# Substitutions in an antibody Fv against a ParB/Sulfiredoxin domain-containing protein

The target is a bacterial ParB/Sulfiredoxin domain-containing protein.

Target sequence: MDDVSDLRWEALDIVHRVQPAEGSWPEVLHDLHWNDGWRIEAIRNDILARGACTIPIRVTSTESGFRVVDGHRRVAAALSLLVDVPVEIVNGDEA

Starting Fv, numbered sequentially along each chain: VH: EVQLVESGAEVKKPGSSVKVSCKASGGTFNNYVFSWVRQAPGQGLEWMGGIIVIFNSPNYAQKFQGRVTITADRSTSTVYMELSGLRSEDTAVYYCARGGGISAPYDFDLWGRGTLVTVSS VL: QSVLTQPPSASGTPGQRVTISCSGSSSNIGRDVVYWYQQLPGTAPKLLIYRDDERPSGVPDRFSGSKSGTSASLAISGLRSEDEADYYCATFDRSRGGFVFGGGTKLTVL

Co-folded model of the target and the binder:
Amino acid sequence: MDDVSDLRWEALDIVHRVQPAEGSWPEVLHDLHWNDGWRIEAIRNDILARGACTIPIRVTSTESGFRVVDGHRRVAAALSLLVDVPVEIVNGDEA
Amino acid sequence: EVQLVESGAEVKKPGSSVKVSCKASGGTFNNYVFSWVRQAPGQGLEWMGGIIVIFNSPNYAQKFQGRVTITADRSTSTVYMELSGLRSEDTAVYYCARGGGISAPYDFDLWGRGTLVTVSS
Amino acid sequence: QSVLTQPPSASGTPGQRVTISCSGSSSNIGRDVVYWYQQLPGTAPKLLIYRDDERPSGVPDRFSGSKSGTSASLAISGLRSEDEADYYCATFDRSRGGFVFGGGTKLTVL
């Protein structure tokens, strides 16, 4: 099985080690659950039906680690299920 | 079996505060969102706010911002709503309601029986 | 429109189909899912419809929800006397940053 090109991170590790695009994970999760909860639920249901999160989040390198540039809803859904997500590392000039 | 048990009816004077409790028995408390919804006599339903227990993350309706405080005590599986600066128009039945989970905060599939708060001089 | 508008009352005879409308705006129904709550006299509300058209376990399929644009509708087919209740539409409103209920519709079974 060739999956060397596939990068996946646990959602729990992401919220502990990777910065969100803006603010903090508590602030981002607050907004997502209160304001976009049904969209998070839809992603959760898709993950459950497929058996995995299949759409990668996009992250960029920073001096102190990584930052999520796209996919915060997928991180929130995956976190609620304690599963991993596929990751695409993009250059800062793509961000 | 999961039930929401609210504190008993209260009579309050204008200008005072009331704190209503809602104890969740049977089942997981931390993974849910709890909301407070009130209903004045002969009137409709009004969402006041809620709390995502695991994040200790309250959200309040604009109308009640500054007067309402919602807290959760994980050790007793109890949610509290405190409303300050009471006026006669705050006379209502106050319901606690549980959402479906942190991703379904407004799927109120479990409700308490309601607590009447009467504000009179 | 920042408020969900429902007719204050509706009526039907047993066996008829009735509908209850809910009119909102692009800041609520036009962007978010709609819920319906039933409140029988003297009781707490009950979730009847969620995510526009889904029924929780135990809600009979003669209750159905639909949404078009910025409006939603609850349909009750095969009307029964026990359906006499208040019905509320509800949804998240982005302009207010919170959950809003419609004014409610009192359904009378004649």
């Amino acid at each position: 099985m060739d999956d060397v090109s596939d990068l996946r991170w646990e959602a729990l590790d992401i919220v502990h080690r990777v910065q969100p695009a803006e603010g903090s994970w508590p602030e981002v999760l607050h907004d997502l659950h209160w304001n976009d909860g049904w969209r998070i639920e839809a992603i959760r249901n898709d993950i459950l039906a497929r058996g995995a999160c299949t759409i990668p989040i996009r992250v960029t390198s920073t001096e102190s680690g990584f930052r999520v540039v796209d996919g915060h809803r997928r991180v929130a859904a995956a976190l609620s299920l304690l599963v991993d997500v596929p990751v695409e590392i993009v250059n800062g000039d793509e961000a | 079996e999961v039930q929401l048990v609210e504190s008993g009816a209260e009579v309050k004077k204008p200008g005072s505060s009331v704190k209503v409790s809602c104890k969740a028995s049977g089942g997981t408390f931390n993974n849910y969102v709890f909301s407070w919804v009130r209903q004045a006599p002969g009137q409709g339903l009004e969402w006041m706010g809620g709390i995502i227990v695991i994040f200790n993350s309250p959200n309040y309706a604009q109308k009640f911002q500054g007067r309402v405080t919602i807290t959760a005590d994980r050790s007793t599986s109890t949610v509290y709503m405190e409303l300050s600066g009471l006026r006669s128009e705050d006379t209502a039945v106050y319901y606690c309601a549980r959402g479906g989970g942190i991703s379904a905060p407004y799927d109120f599939d479990l409700w308490g029986r309601g607590t009447l708060v009467t504000v009179s001089s | 429109q920042s408020v969900l508008t429902q007719p204050p009352s509706a009526s039907g005879t047993p066996g008829q189909r009735v509908t209850i409308s809910c009119s909102g705006s692009s800041s609520n129904i036009g962007r978010d899912v709609v819920y319906w709550y039933q409140q029988l006299p003297g009781t707490a509300p009950k979730l009847l419809i969620y995510r526009d058209d889904e029924r929780p376990s135990g809600v009979p399929d003669r209750f159905s929800g639909s949404k078009s644009g910025t409006s939603a509708s609850l349909a009750i087919s095969g009307l029964r006397s026990e359906d006499e209740a208040d019905y509320y539409c509800a949804t998240f409103d982005r302009s207010r940053g919170g959950f809003v209920f419609g004014g409610g519709t009192k359904l009378t079974v004649l």

All structures and outcomes here are computed predictions, not measurements, and real binding may differ.

## VL p.Arg31Gly/p.Asp32Asn/p.Phe92Ala

The first candidate replaces VL Arg31, which makes a backbone hydrogen bond to target Arg39, VL Asp32, which hydrogen-bonds to target Trp38, and VL Phe92, which rests against target Asn35.

Predicted affinity hardly moves, so the starting design remains the running best. All three new residues only graze the target, while VH Asn59 gains packing against target His30. The lost contacts may be minor, or offset by this gain.

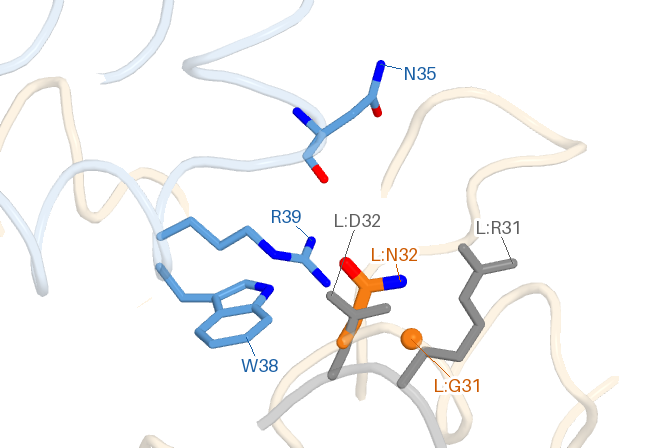
VL p.Arg31Gly/p.Asp32Asn near target Asn35, Trp38 and Arg39, with old side chains gray, new ones orange and target residues blue. Only one of the repeated predictions is pictured each time, with dashes for its possible hydrogen bonds; only those that persist from model to model count as bonds in the text.

## VL p.Phe92His

Histidine replaces VL Phe92, whose ring lies against target Asn35.

The candidate is predicted to bind better and becomes the running best. VL His92 keeps the packing and adds a hydrogen bond to the same asparagine. A flat ring with polar nitrogens probably suits this amide better than a purely hydrocarbon ring does.

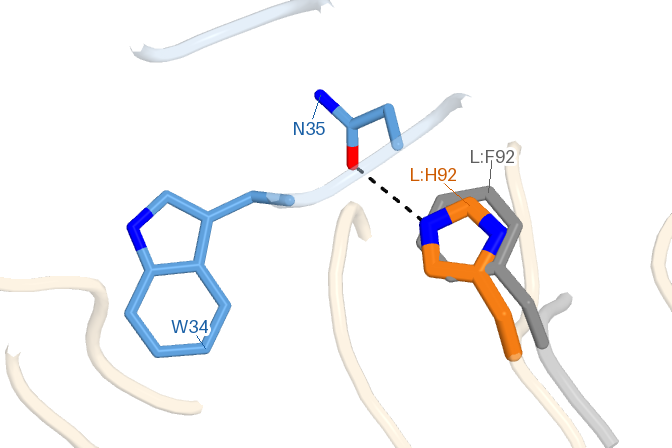
VL p.Phe92His beside target Trp34 and Asn35.

## VH p.Gly50His / VL p.Arg31Gly

VH Gly50, which brushes target Trp34, gains a ring. VL Arg31, now close to the similarly charged target Arg39, loses its side chain.

Predicted affinity falls sharply, and the Fv cannot be placed reliably on the target. Since VL Gly31 is tolerated in the first candidate, crowding by VH His50 is the likelier cause.

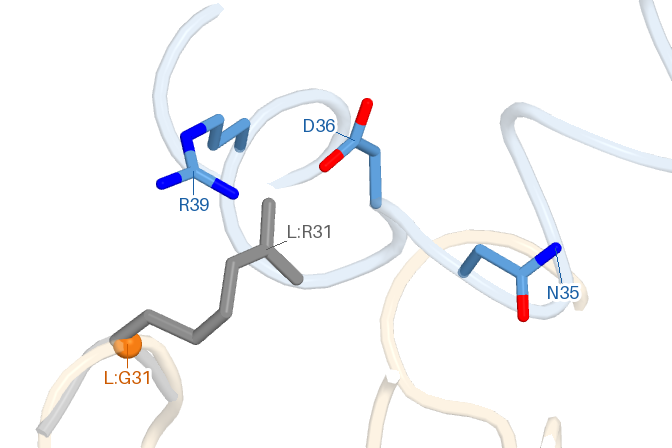
VL p.Arg31Gly overlaid on the earlier design's pose, near target Asn35, Asp36 and Arg39.

## VL p.Arg51His

VL Arg51, which lies against target Glu41, becomes the shorter histidine.

The candidate performs about equally in silico and is not kept. VL His51 makes no consistent contact with the target, suggesting that the arginine contributes little here.

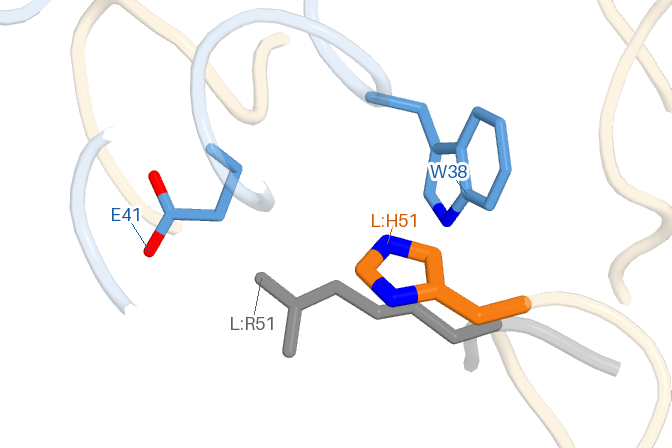
VL p.Arg51His with target Trp38 and Glu41.

## VH p.Ser103Arg/p.Pro105Tyr / VL p.Arg51Asn

Larger residues replace VH Ser103, which touches target Ile40 and Glu41, and VH Pro105, which meets target Trp34. Asparagine replaces VL Arg51 beside target Glu41.

This combination underperforms by a wide margin in silico and yields no dependable binding geometry. The enlarged CDR-H3 loop may no longer fit against the target, although no single substitution can be blamed.

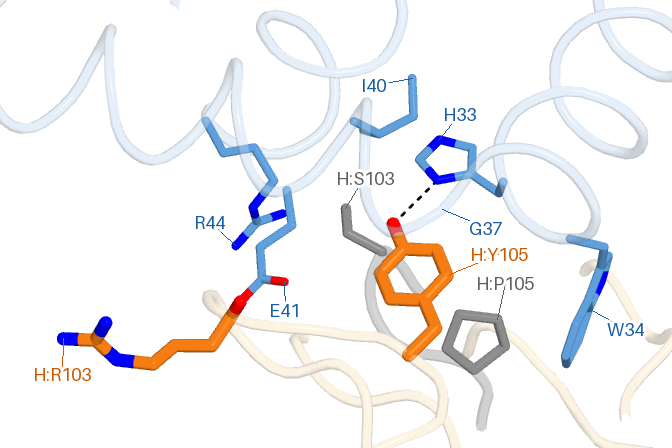
VH p.Ser103Arg/p.Pro105Tyr among target His33, Trp34, Ile40 and Glu41.

## VH p.Tyr106Leu / VL p.Asp32Thr/p.Arg94Lys

Of the residues replaced here, VH Tyr106 packs against target Trp34 and hydrogen-bonds to its backbone. VL Asp32 bonds to target Trp38, and VL Arg94 skims target Asp31 and Asn35.

The candidate is predicted to bind far worse, and its placement is uncertain. Leucine has neither tyrosine's ring nor its hydroxyl, a plausible cause that cannot be separated from the VL changes.

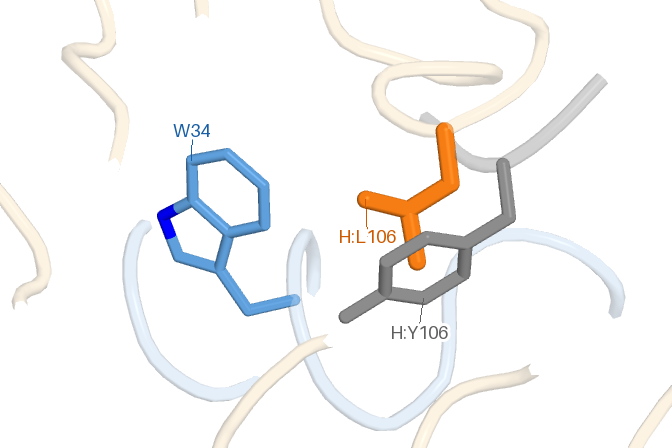
VH p.Tyr106Leu beside target Trp34.

## VL p.Arg31Ala

Alanine removes the positive charge of VL Arg31 from the neighborhood of target Arg39.

Predicted affinity is essentially unchanged, and the running best stands. VL Ala31 lightly touches target Trp38 and Arg39. Any repulsion between the arginines seems to cost little.

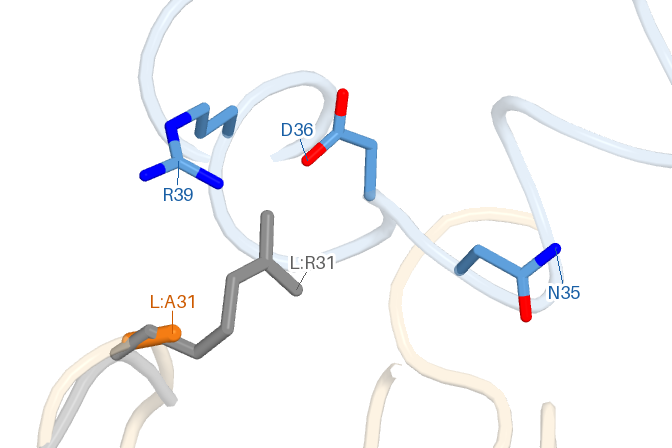
VL p.Arg31Ala near target Asn35, Asp36 and Arg39.

## VH p.Ile51Leu/p.Ser103Lys / VL p.Arg94Leu

Leucines replace VH Ile51, in marginal contact with target Trp34, and VL Arg94, which skims target Asp31 and Asn35. Lysine replaces VH Ser103 against target Ile40 and Glu41.

Predicted affinity falls steeply, with no trustworthy complex to inspect. Both candidates with a long, positive side chain at VH 103 fare badly despite the nearby glutamate. Space may matter more than charge there, though neither isolates the position.

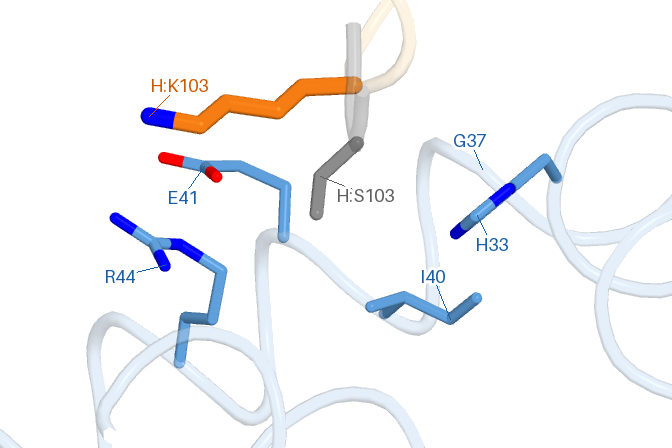
VH p.Ser103Lys among target Gly37, Ile40, Glu41 and Arg44.

## VL p.Val33Pro/p.Gly97Leu

Proline replaces VL Val33, which packs against target Trp38, and leucine replaces VL Gly97, which just reaches target Asn35.

The pair outperforms the running best in silico, and both substitutions are carried forward. Their own contacts change little, but VH Ser103 gains a hydrogen bond to target His33, and VL Arg94 approaches the like charge of target Arg39. These contacts do not clearly explain the gain. Adding proline and removing glycine may each stiffen a loop in a useful shape.

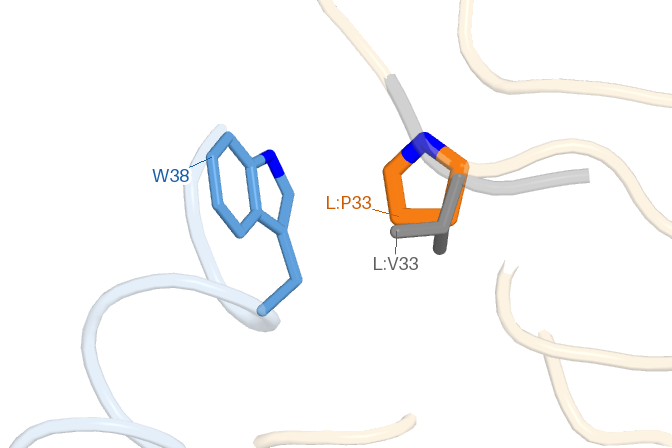
VL p.Val33Pro beside target Trp38.

## VH p.Gly50Arg/p.Pro105Leu / VL p.Arg51Met

This candidate alters two neighbors of target Trp34: VH Gly50, which brushes it, and VH Pro105, which packs against it. Methionine replaces VL Arg51, now only grazing target Glu41.

Binding is predicted to be much worse, and no reliable arrangement emerges. As with earlier substitutions at these VH positions, added bulk may deny the tryptophan room.

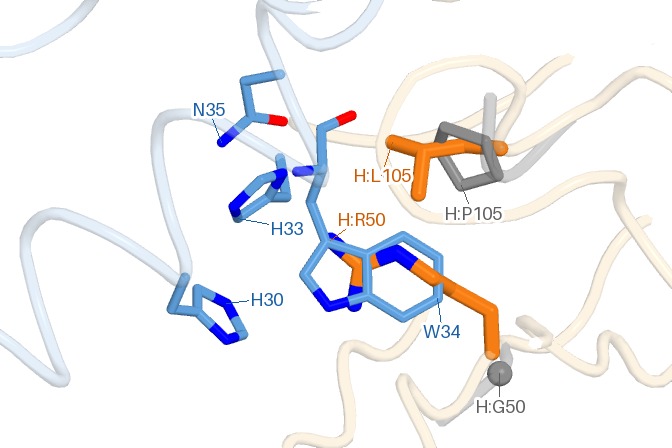
VH p.Gly50Arg/p.Pro105Leu overlaid on the earlier design's pose, with target His30, His33, Trp34 and Asn35.

## VH p.Ser57Thr/p.Asn59Val / VL p.Pro33Arg

Threonine replaces VH Ser57, which hydrogen-bonds to target His30 and, through backbone, to Trp34. Valine replaces VH Asn59, which packs against both, and arginine replaces VL Pro33 on target Trp38.

The candidate underperforms heavily in silico, leaving its contacts unresolved. The branched side chains may fit CDR-H2 poorly, or losing the proline may unsettle CDR-L1.

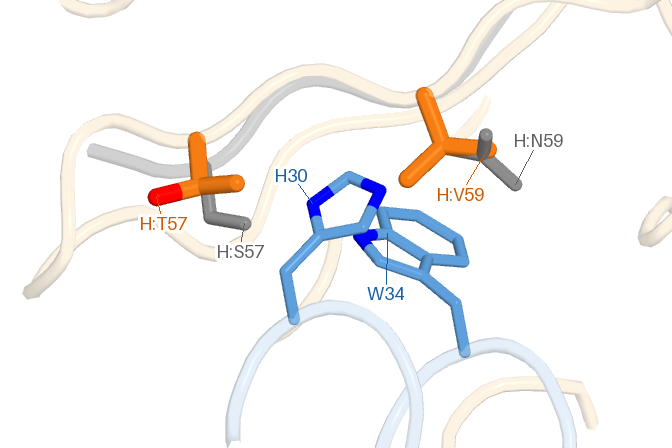
VH p.Ser57Thr/p.Asn59Val overlaid on the earlier design's pose, beside target His30 and Trp34.

## VH p.Ser57Asp / VL p.Asp32Asn/p.Pro33Arg

VH Ser57, bonded to target His30 and Trp34, becomes aspartate. Two partners of target Trp38 also change: the hydrogen-bonding VL Asp32 and the packing VL Pro33.

Predicted affinity falls far below that of the running best. VH Asp57 bonds to target His30 and Trp34, and VL Arg33 packs against target Trp38, but VL Asn32 loses the bond to that ring. New hydrogen bonds form elsewhere, yet target His33 loses its contacts with VH Ile102 and its bond to VH Ser103. The interface appears to shift, perhaps because of VL Arg33, which the previous candidate shares.

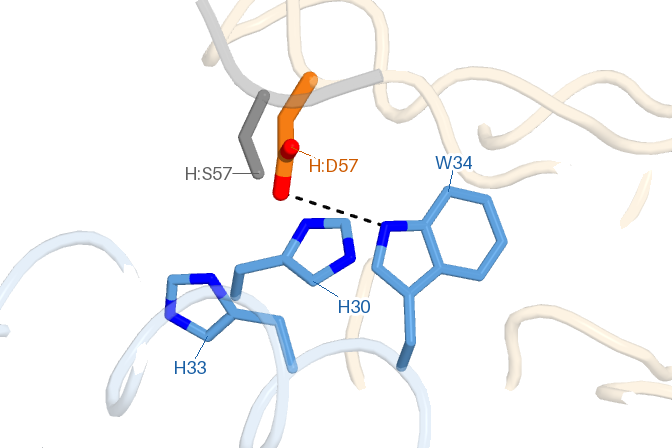
VH p.Ser57Asp with target His30, His33 and Trp34.

## VH p.Ile102Trp

Tryptophan replaces VH Ile102, which packs against target His33 and makes a backbone hydrogen bond to it.

The candidate is predicted to bind much worse. VH Trp102 keeps both contacts and also reaches target Leu79 and Ser80, while VH Ser103 moves its hydrogen bond from target His33 to Glu41. The contacts do not account for the loss, though accommodating the large ring may strain the loop.

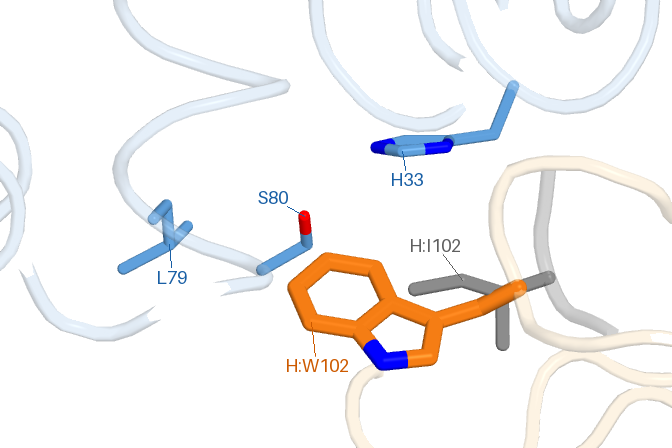
VH p.Ile102Trp with target His33, Leu79 and Ser80.

## VL p.Arg94Asn

Asparagine replaces VL Arg94, which now bonds to the backbone of target Asn35, forms a salt bridge with target Asp36 and sits near target Arg39.

Predicted affinity holds roughly level, and the substitution is not kept. VL Asn94 only brushes target Asn35, but VL Arg31 takes over the same interactions. One arginine apparently covers for the other.

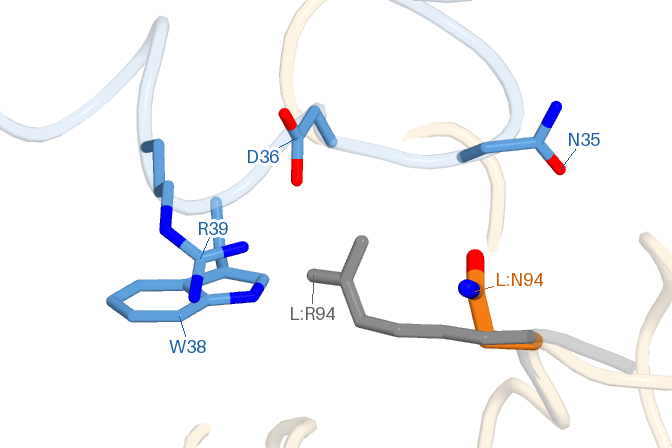
VL p.Arg94Asn near target Asn35, Asp36, Trp38 and Arg39.

## VH p.Ile52Phe

VH Ile52, which rests on target Trp34, becomes phenylalanine.

A large fall in predicted affinity follows. VH Phe52 packs against target His33 instead, and that histidine loses its packing with VH Phe55 and its bond to VH Ser103. VL Arg94 also loses its bond to target Asn35. The ring probably cannot fit the isoleucine's space and displaces its neighbors.

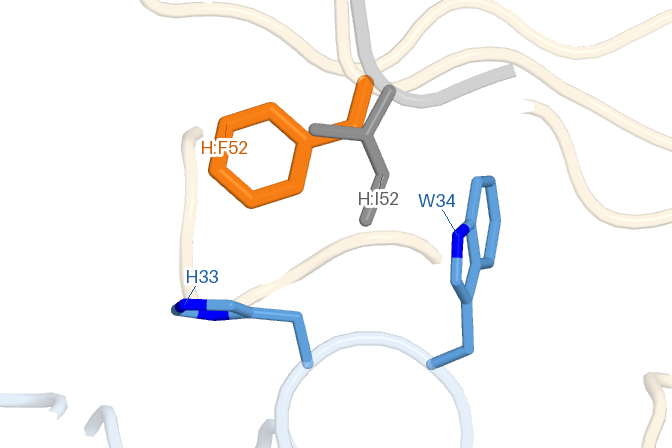
VH p.Ile52Phe beside target His33 and Trp34.

## VH p.Val33Pro/p.Ser57Asp / VL p.Arg31Ala

Proline replaces VH Val33, which packs against target Trp34. Aspartate replaces VH Ser57, bonded to target His30 and Trp34, and alanine replaces VL Arg31, which grazes target Trp38.

Predicted affinity rises, and all three substitutions enter the running best. VH Asp57 keeps the serine's bonds, adds another to target Trp34 and packs against target His30. VH Pro33 has no stable contact, and VL Ala31 stays peripheral. VH Ile102 and Ser103 give up their bonds to target His33, while target Glu41 gains a bond from VH Ser103 and packing from VH Ala104.

The aspartate's extra contacts are a plausible cause, but the proline may also reshape its loop. The earlier loss with VH Asp57 therefore probably reflects the accompanying VL substitutions.

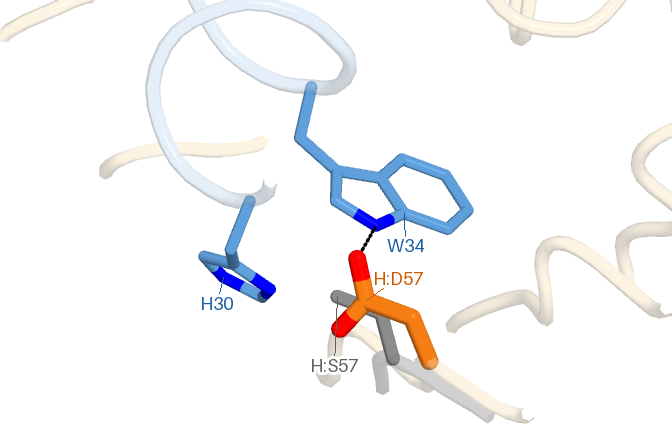
VH p.Ser57Asp beside target His30 and Trp34.

## VH p.Ser103Ala

Alanine removes the hydroxyl of VH Ser103, which fits against target Gly37, Ile40 and Glu41 and hydrogen-bonds to the glutamate.

The candidate is predicted to bind about as well, so serine stays. VH Ala103 retains only the packing against target Gly37 and Ile40, suggesting that small size matters more than the hydrogen bond.

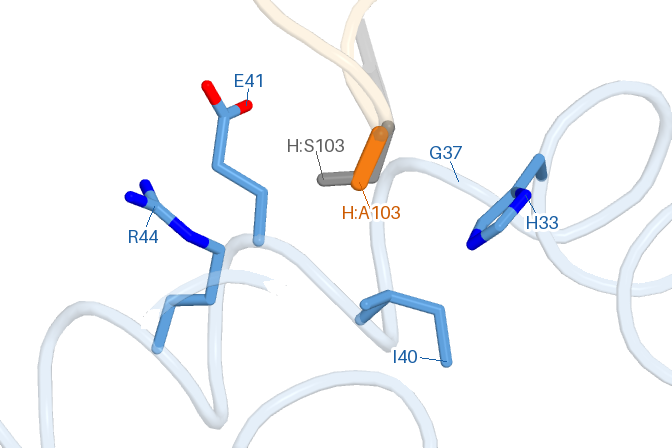
VH p.Ser103Ala among target Gly37, Ile40 and Glu41.

## The overall best design

The best design carries VH p.Val33Pro/p.Ser57Asp and VL p.Arg31Ala/p.Val33Pro/p.Phe92His/p.Gly97Leu. It is predicted to bind far better than the starting Fv, and its interface is modelled with confidence.

Its sequence is: VH: EVQLVESGAEVKKPGSSVKVSCKASGGTFNNYPFSWVRQAPGQGLEWMGGIIVIFNDPNYAQKFQGRVTITADRSTSTVYMELSGLRSEDTAVYYCARGGGISAPYDFDLWGRGTLVTVSS VL: QSVLTQPPSASGTPGQRVTISCSGSSSNIGADPVYWYQQLPGTAPKLLIYRDDERPSGVPDRFSGSKSGTSASLAISGLRSEDEADYYCATHDRSRLGFVFGGGTKLTVL

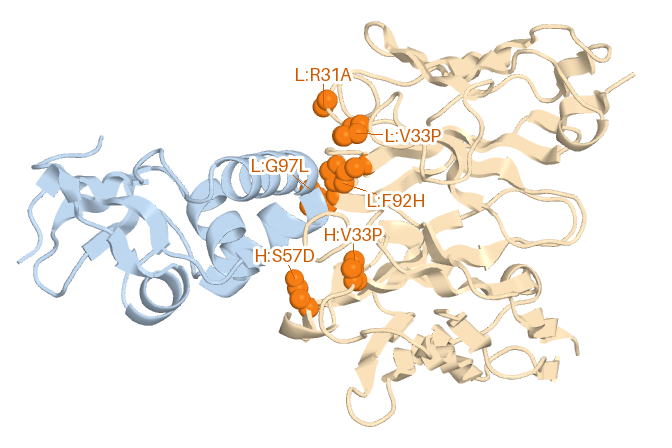
The whole final complex, with the target pale blue, the Fv pale orange and side chains that differ from the start as orange spheres.

## What this target wants from a binder

The predictions favor a close fit around target Trp34, supplied by aliphatic VH Ile52, compact VH Pro105, aromatic VH Tyr106 and polar VH Asp57 and Asn59. The last two also engage target His30, while hydrophobic VH Phe55 and Ile102 cover target His33.

At target Asn35, they favor a ring that can hydrogen-bond: VL His92 is the only gain traced to a single substitution. VL Pro33 against target Trp38 and VL Leu97 against target Asn35 are favored as a pair. The charged contacts of VL Arg51 and Arg94 appear individually replaceable, the latter at least while VL Arg31 can stand in.

The main thing to avoid is added bulk in the VH loops. Phenylalanine at VH 52 and tryptophan at VH 102 each lower predicted affinity greatly. With less certainty, because the larger residues appear only in combinations, the predictions also favor keeping glycine at VH 50, proline at VH 105 and serine or alanine at VH 103, and avoiding arginine at VL 33.